Biochemist: The target is bacterial ribosome-binding factor A: MPRRERVAEAIKKEVSLIIHDELKDPRIGFVTITRVELSPDLRNAKIYYSVLGKEESHKKTKLVLDSALGYVRSLVAQRLNMRFATELMFHEDRSTEYSVHIEEIINEIKEQHGDK

The starting design is a 94-residue minibinder: SDLDRELERFLSRLSPENRREARDVATALFARVDRDEDRWIVLDKLRAAYAQFGPDSTAAERRRRIRELRRDGDDEEAARFLESLLELAEILAQ

Co-folded model of the target and the binder:
């Protein structure tokens, strides 16, 4: 795996952990990290997230993530042991494709088990 | 693999009962997706779900949390998804 892809994957994993286990802000909604786009020089990363819920949940989550950006950036740099802190930006992924697909899979499994 | 390692990292933060439940759900879902990218999304969805429930949550606490999400109305999509996961977990436990 090329270094750029390996680092982007590592950033995705650490950001997901921080958001879900460490931010402790009740305004964060049902959020997932869908992908990370890392620049060739590793200095800038776009972190795509999706929110499940109505517009108010999207707004609250955006507010929390934007306000936590510096904290998350510092932790990622520390945990990935990088010479510099990669600049991070959160971008909302408004695609619902994965949520619908996973629900379809769940329904298929339930039908195959014959649950009444 | 990196996916297996991260799955175990996630599971290690859950109570023993919730760990077995989450593992069964993850295994069943991973078997139904062909791409590793999609398996990573499944794992992240499970992380988000147990963050909503609490890593040590009981079944009663999880159902209470779902009722709370539905009461707000803004979170009906999340409540429906979480409920579907619990139903799958119950089916797999039979």
């Amino acid at each position: 795996m090329p270094r750029r892809e390996r680092v982007a994957e590592a950033i995705k994993k650490e950001v997901s952990l921080i958001i879900h286990d460490e931010l402790k802000d009740p305004r964060i909604g049902f959020v997932t990290i869908t992908r990370v786009e890392l620049s060739p020089d590793l200095r800038n990363a776009k972190i795509y997230y999706s929110v499940l819920g109505k517009e108010e949940s999207h707004k609250k989550t955006k507010l929390v993530l934007d306000s936590a950006l510096g904290y998350v950036r510092s932790l990622v740099a520390q945990r990935l042991n990088m010479r510099f802190a990669t600049e991070l930006m959160f971008h909302e992924d408004r695609s619902t494709e994965y949520s619908v697909h996973i629900e379809e899979i769940i329904n298929e499994i339930k039908e195959q088990h014959g649950d009444k | 693999s990196d996916l297996d390692r991260e799955l175990e990292r996630f599971l290690s933060r859950l109570s023993p009962e919730n760990r077995r439940e989450a593992r069964d759900v993850a295994t069943a879902l991973f078997a139904r997706v062909d791409r590793d990218e999609d398996r990573w999304i499944v794992l992240d969805k499970l992380r988000a779900a147990y963050a909503q429930f609490g890593p040590d949550s009981t079944a009663a606490e999880r159902r209470r949390r779902i009722r709370e999400l539905r009461r707000d109305g803004d979170d009906e999509e999340a409540a429906r998804f979480l409920e579907s996961l619990l139903e799958l977990a119950e089916i797999l436990a039979q």

Where do they meet?

Structural biologist: Binder helices 1 and 3 lie against the target's K13–D21 helix, with helix 3 also crossing target F30 and T32. Binder helices 2 and 5 flank the target helix bearing I102, I105, I106 and I109, and the loop before helix 5 meets target K54. Nothing here is measured: a model predicts every structure and every effect on binding.

Biochemist: If R32→E were built, would it beat the starting design?

Structural biologist: Most likely, by a large predicted margin, so it becomes the current lead. On binder helix 2, both side chains rest against target I105 and I109. Glutamate gives up the salt bridge to target E108 and the hydrogen bond to Q112, and puts like charges together. Binder I41 and K45 gain contacts elsewhere, but the local chemistry doesn't explain the gain.

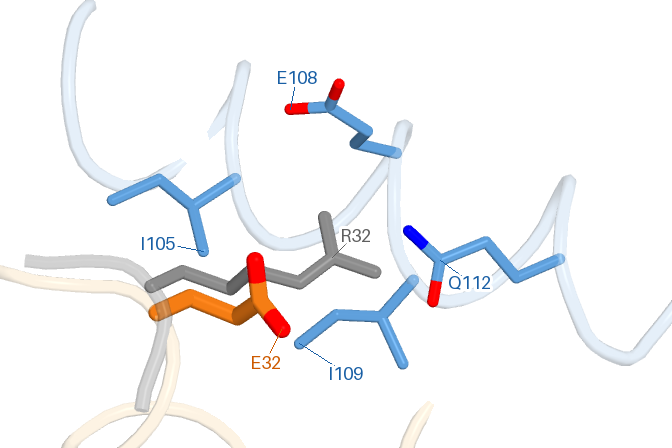
R32→E beside target I105, E108, I109 and Q112, with the old side chain gray, the new one orange and target residues blue. Dashes in these pictures mark polar contacts in a single prediction; a bond that most other predictions lack is treated as absent in the text.

Biochemist: Does E77→Q give the target a stronger partner than the current lead?

Structural biologist: No, a weaker one is predicted. On binder helix 5, glutamate hydrogen-bonds to the backbone of target G53, while glutamine just leans on L52. The charged group may be the better acceptor.

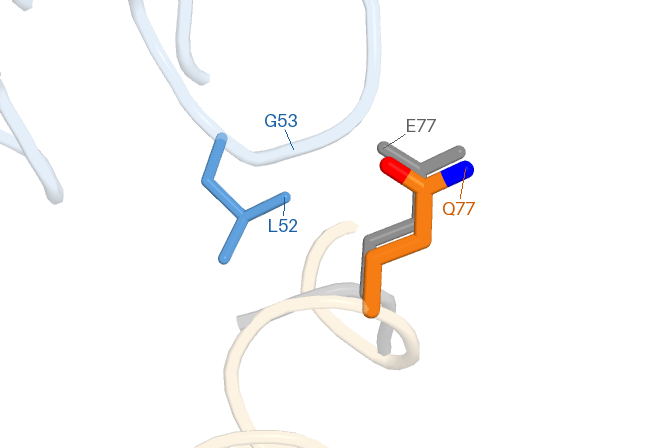
E77→Q near target L52 and G53.

Biochemist: Is A28→Y likely to make the binder stickier?

Structural biologist: No, far less sticky in the model. This helix 2 alanine only grazes target I109, and the tyrosine variant can't be placed reliably. Perhaps a ring is too bulky here.

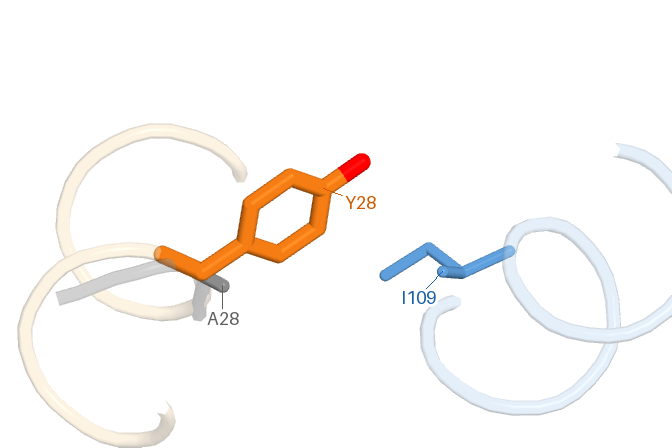
A28→Y near target I109.

Biochemist: Would an A48→V variant outbind the current lead?

Structural biologist: Probably not; it is predicted to fall far short. The helix 3 alanine sits against target F30, and with valine no dependable complex emerges. I suspect the fit is too close for a branched side chain.

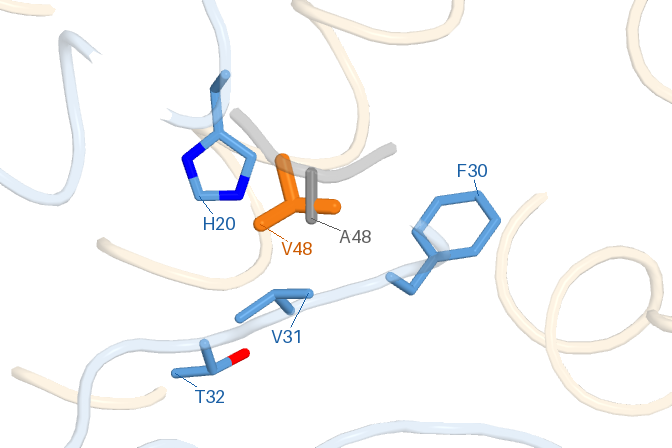
A48→V among target H20, F30, V31 and T32.

Biochemist: Does V33→L make a stronger partner?

Structural biologist: No, a much weaker one is expected. Valine, in the loop after binder helix 2, brushes target H101 and I105. Leucine leaves the binding arrangement uncertain, which such light contacts don't explain.

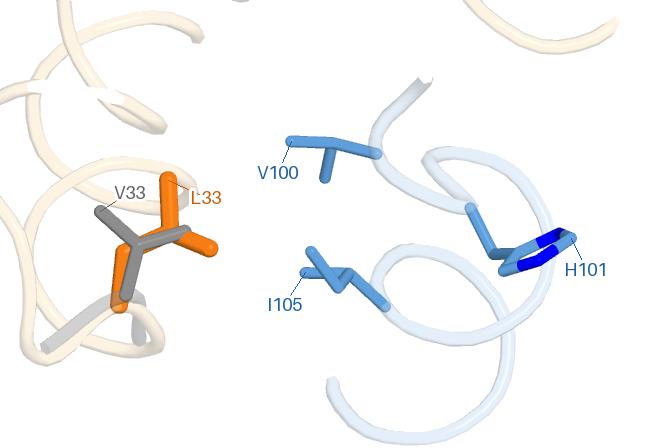
V33→L near target V100, H101 and I105.

Biochemist: Is E32→Q likely to add stickiness?

Structural biologist: No, the model predicts far less. Binder E32 lies along target I105 and I109, close to E108. Glutamine should remove that repulsion at similar size, yet it yields no trustworthy placement. The contacts offer no reason.

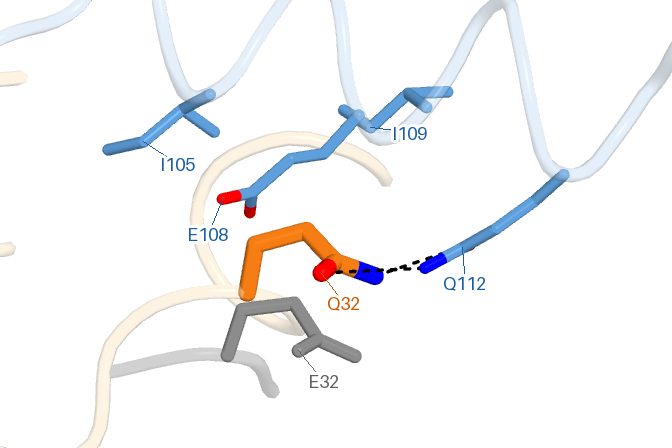
E32→Q beside target I105, E108, I109 and Q112.

Biochemist: Would F81→Y beat the current lead?

Structural biologist: Probably not; predicted binding is far worse. This helix 5 ring nestles among target F30, L52, I102 and E103, and with tyrosine the model cannot settle on a complex. A hydroxyl may be costly to bury in that mostly greasy pocket.

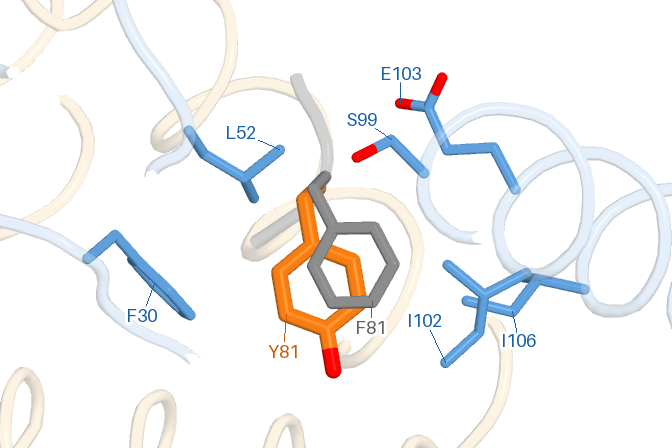
F81→Y among target F30, L52, I102, E103 and I106.

Biochemist: Does the target get a stronger partner from A78→V?

Structural biologist: No, a weaker one, as modelled. On helix 5, valine keeps alanine's contact with target F30 and adds L52. However, binder L29, I41 and K45 lose contact with target I105, T34 and Y98, respectively. The added bulk may shift the binder.

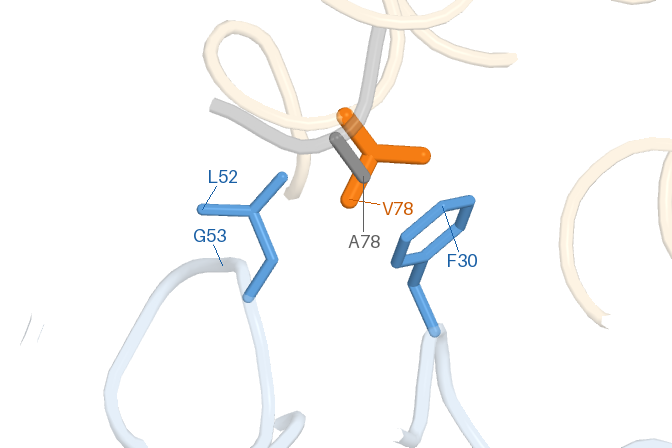
A78→V near target F30, L52 and G53.

Biochemist: Is G73→W likely to be stickier?

Structural biologist: No, it is predicted to be far less sticky. This glycine, in the loop before helix 5, hardly reaches target K54, and tryptophan gives no reliable binding mode. The loop may need glycine's flexibility or small size.

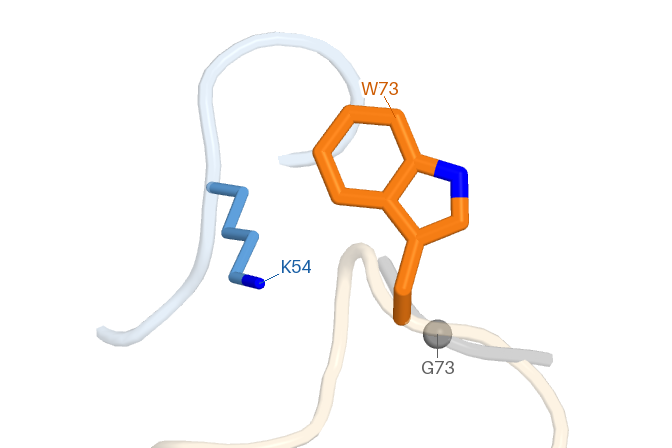
G73→W near target K54.

Biochemist: If K45→H were made, would it outdo the current lead?

Structural biologist: Most likely yes, by prediction, and it takes over as the current lead. On helix 3, lysine hydrogen-bonds to target T32 and S99 and touches Y98 and I102. Histidine loses the T32 bond but keeps the others, and lies against T32 and F30. A compact polar ring seems to suit this mixed surface. Binder Q52 also gains hydrogen bonds to the target backbone at I28 and G29.

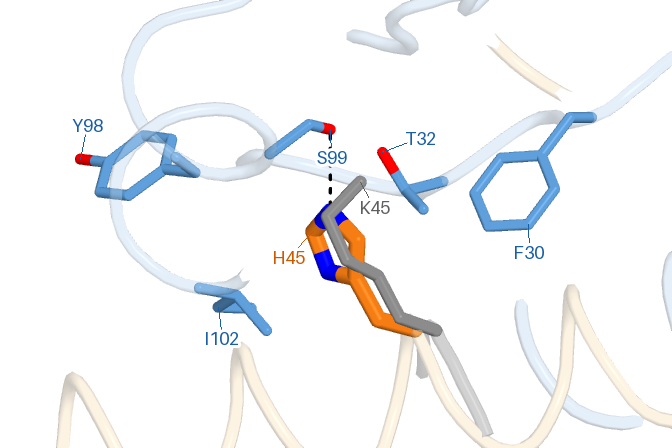
K45→H among target F30, T32, Y98, S99 and I102.

Biochemist: Does A49→L/D74→L make a stronger partner?

Structural biologist: No, a far weaker one is predicted. Binder A49, on helix 3, skims target F30, while loop residue D74 pairs backbone to backbone with target K54 and touches E56. The variant has no convincing placement, and either swap could be responsible.

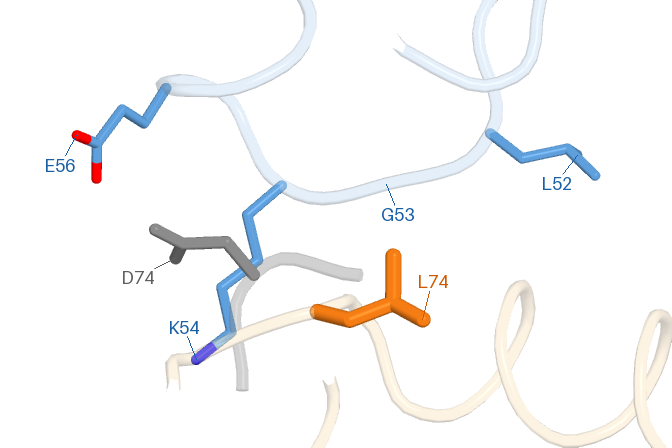
D74→L near target L52, G53, K54 and E56.

Biochemist: Is A28→F likely to make it stickier?

Structural biologist: No, much less so in the model. Phenylalanine presses on target I109, which alanine hardly meets, but binder L29 loses target I105 and binder E32 loses I109. Together with the tyrosine result, this suggests that a ring here crowds its neighbours.

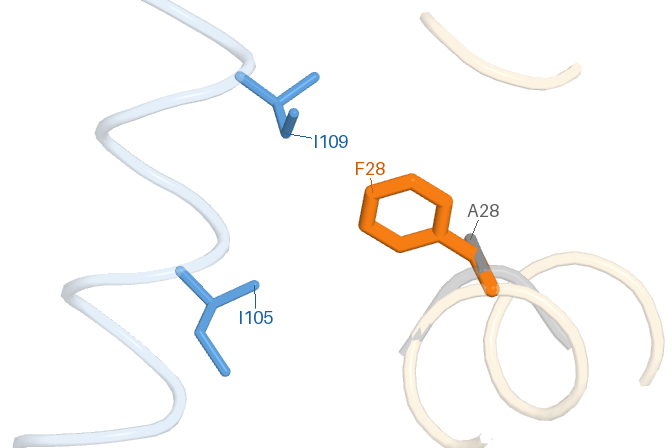
A28→F near target I105 and I109.

Biochemist: Would E32→V/L88→V bind better than the current lead?

Structural biologist: Probably not; it is expected to fall short. Binder V32 trades target I105 for E108, keeping I109. On helix 5, V88 also keeps I109 but loses leucine's reach to I106 and K110. Binder D44 and H45 lose hydrogen bonds too. Shorter side chains may cover the target helix poorly, though I can't separate the swaps.

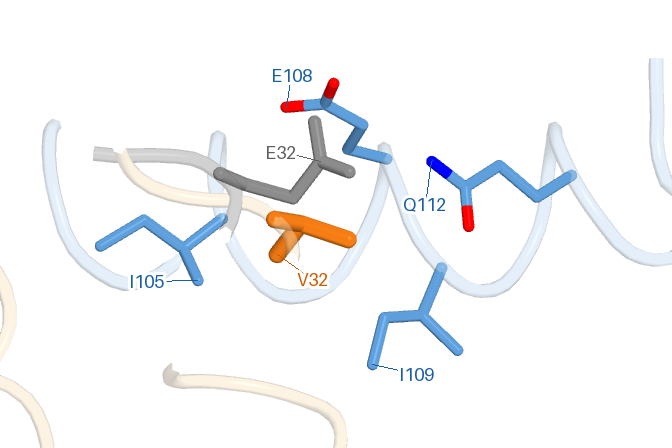
E32→V beside target I105, E108, I109 and Q112.

Biochemist: Does E32→R give the target a stronger partner?

Structural biologist: Yes, a stronger one is predicted, making it the current lead. Arginine keeps glutamate's contacts with target I105 and I109 and restores the hydrogen bond to Q112, while binder E77 bonds to the target's G53 backbone. This reverses the first swap, but with H45 present. The preference may depend on context, so neither charge is simply better.

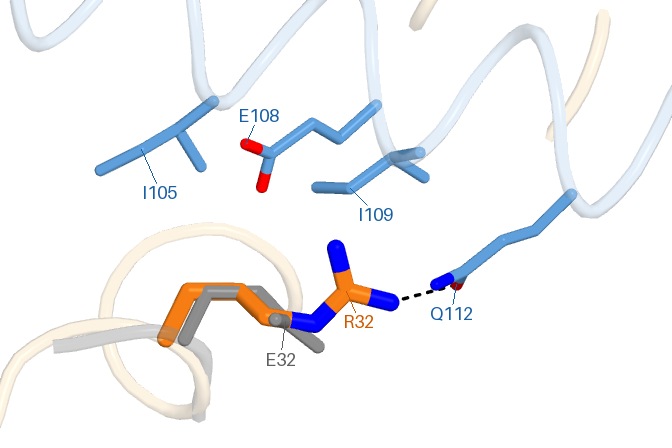
E32→R beside target I105, E108, I109 and Q112.

Biochemist: Is D74→Y likely to be stickier?

Structural biologist: No, less sticky in the prediction. Aspartate sits near the like charge of target E56, but also lies against K54 and bonds to its backbone. Tyrosine keeps only a glancing contact with K54. Since the lost bond is between backbones, the swap probably alters how the binder loop sits.

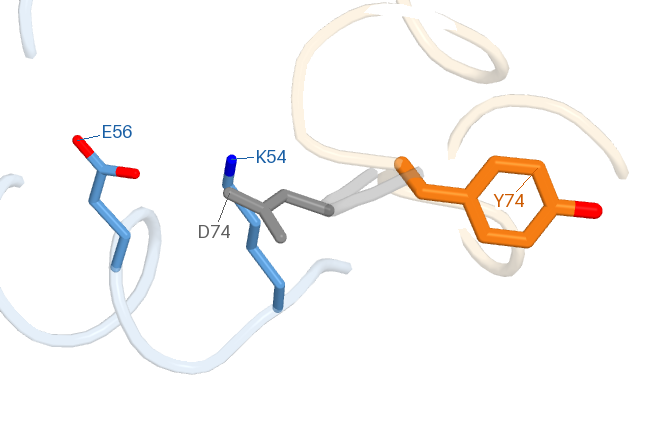
D74→Y near target K54 and E56.

Biochemist: Would R32→L/R80→E beat the current lead?

Structural biologist: Probably not; it falls far short in the model. Binder L32 still covers target I105 and I109 but cannot hydrogen-bond to Q112. On helix 5, R80 forms a salt bridge with target E103, which the like-charged E80 scarcely approaches. Either loss could matter.

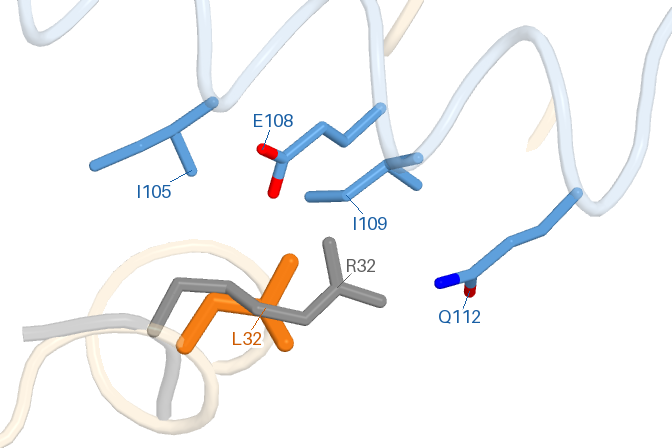
R32→L beside target I105, E108, I109 and Q112.

Biochemist: Does F81→L/I91→F make a stronger partner?

Structural biologist: No, a weaker one is expected. Binder L81 keeps target F30 and L52 and picks up E103, but loses I102 and I106. Further along helix 5, F91 meets target K110 and H113, as isoleucine does. An underfilled pocket at 81 is plausible, but this trial doesn't isolate it.

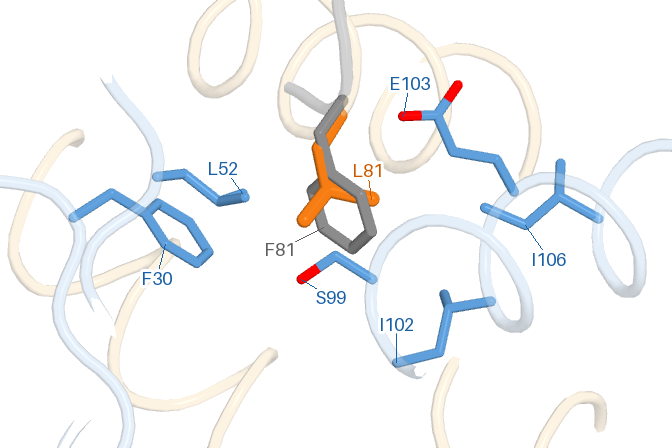
F81→L among target F30, L52, I102, E103 and I106.

Biochemist: Is V33→Y/S84→K likely to add stickiness?

Structural biologist: Yes, it is predicted to be stickier and becomes the current lead. Where valine merely brushes target I105, tyrosine rests against H101 and hydrogen-bonds to it. On helix 5, serine has only faint contacts, whereas lysine stretches along target E103 and I106 and hydrogen-bonds to N107. Both offer reach and a polar tip, but neither can take sole credit.

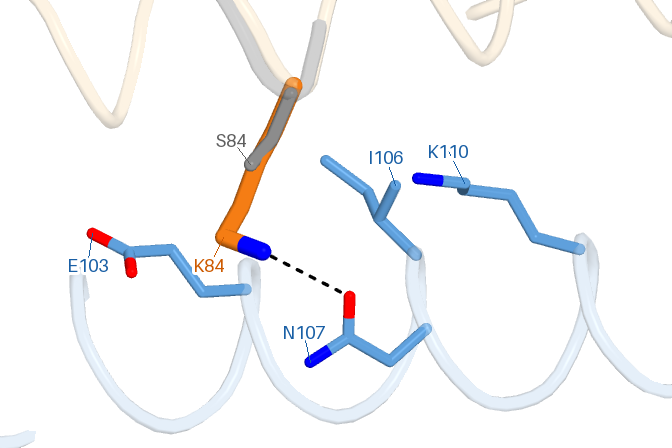
S84→K near target E103, I106, N107 and K110.

Biochemist: Would an R47→F variant outbind the current lead?

Structural biologist: Probably not; its predicted binding is weaker. On helix 3, arginine hydrogen-bonds to target S16 and lies against H20. Phenylalanine keeps H20 and adds L17, but cannot make the hydrogen bond, and binder R13 loses its own contact with L17. The added nonpolar contact apparently doesn't compensate.

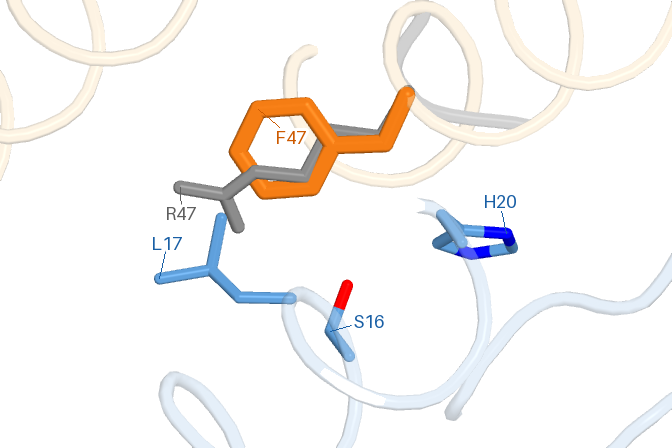
R47→F near target S16, L17 and H20.

Biochemist: Which design comes out best overall?

Structural biologist: The one carrying K45→H/V33→Y/S84→K, with R32 restored. It is predicted to bind far better than the starting design, and its interface is modelled with confidence.

Its sequence is: SDLDRELERFLSRLSPENRREARDVATALFARYDRDEDRWIVLDHLRAAYAQFGPDSTAAERRRRIRELRRDGDDEEAARFLEKLLELAEILAQ

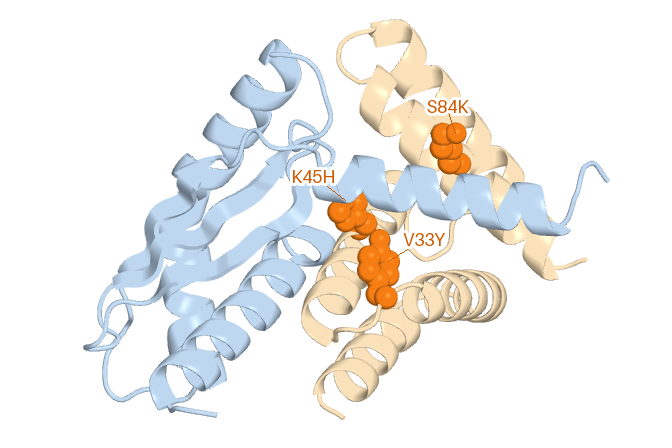
The whole final complex, with the target pale blue, the binder pale orange and side chains that differ from the start as orange spheres.

Biochemist: So what does this target want from a binder?

Structural biologist: The predictions favor a close nonpolar fit around target F30, with phenylalanine at binder 81, alanine at 48 and 78, and histidine at 45 reaching target S99. Along the target's isoleucine-rich helix, the best design uses binder L88 and a long side chain at 32, where arginine or glutamate wins depending on context. Binder Y33 and K84 are favored as a pair, reaching target H101 and N107.

Polar anchors surround this core: binder D44 and R47 at target S16, D74 and E77 at the target's G53–K54 loop, and R80 at target E103. Binder helix 1 adds salt bridges, untested by these trials.

The predictions argue against rings at binder 28, 47, 73 or 74, valine at 48 or 78, leucine at 33, tyrosine at 81, and glutamine at 32 or 77. Extra nonpolar contact is not favored where it costs a hydrogen bond or displaces a neighbour.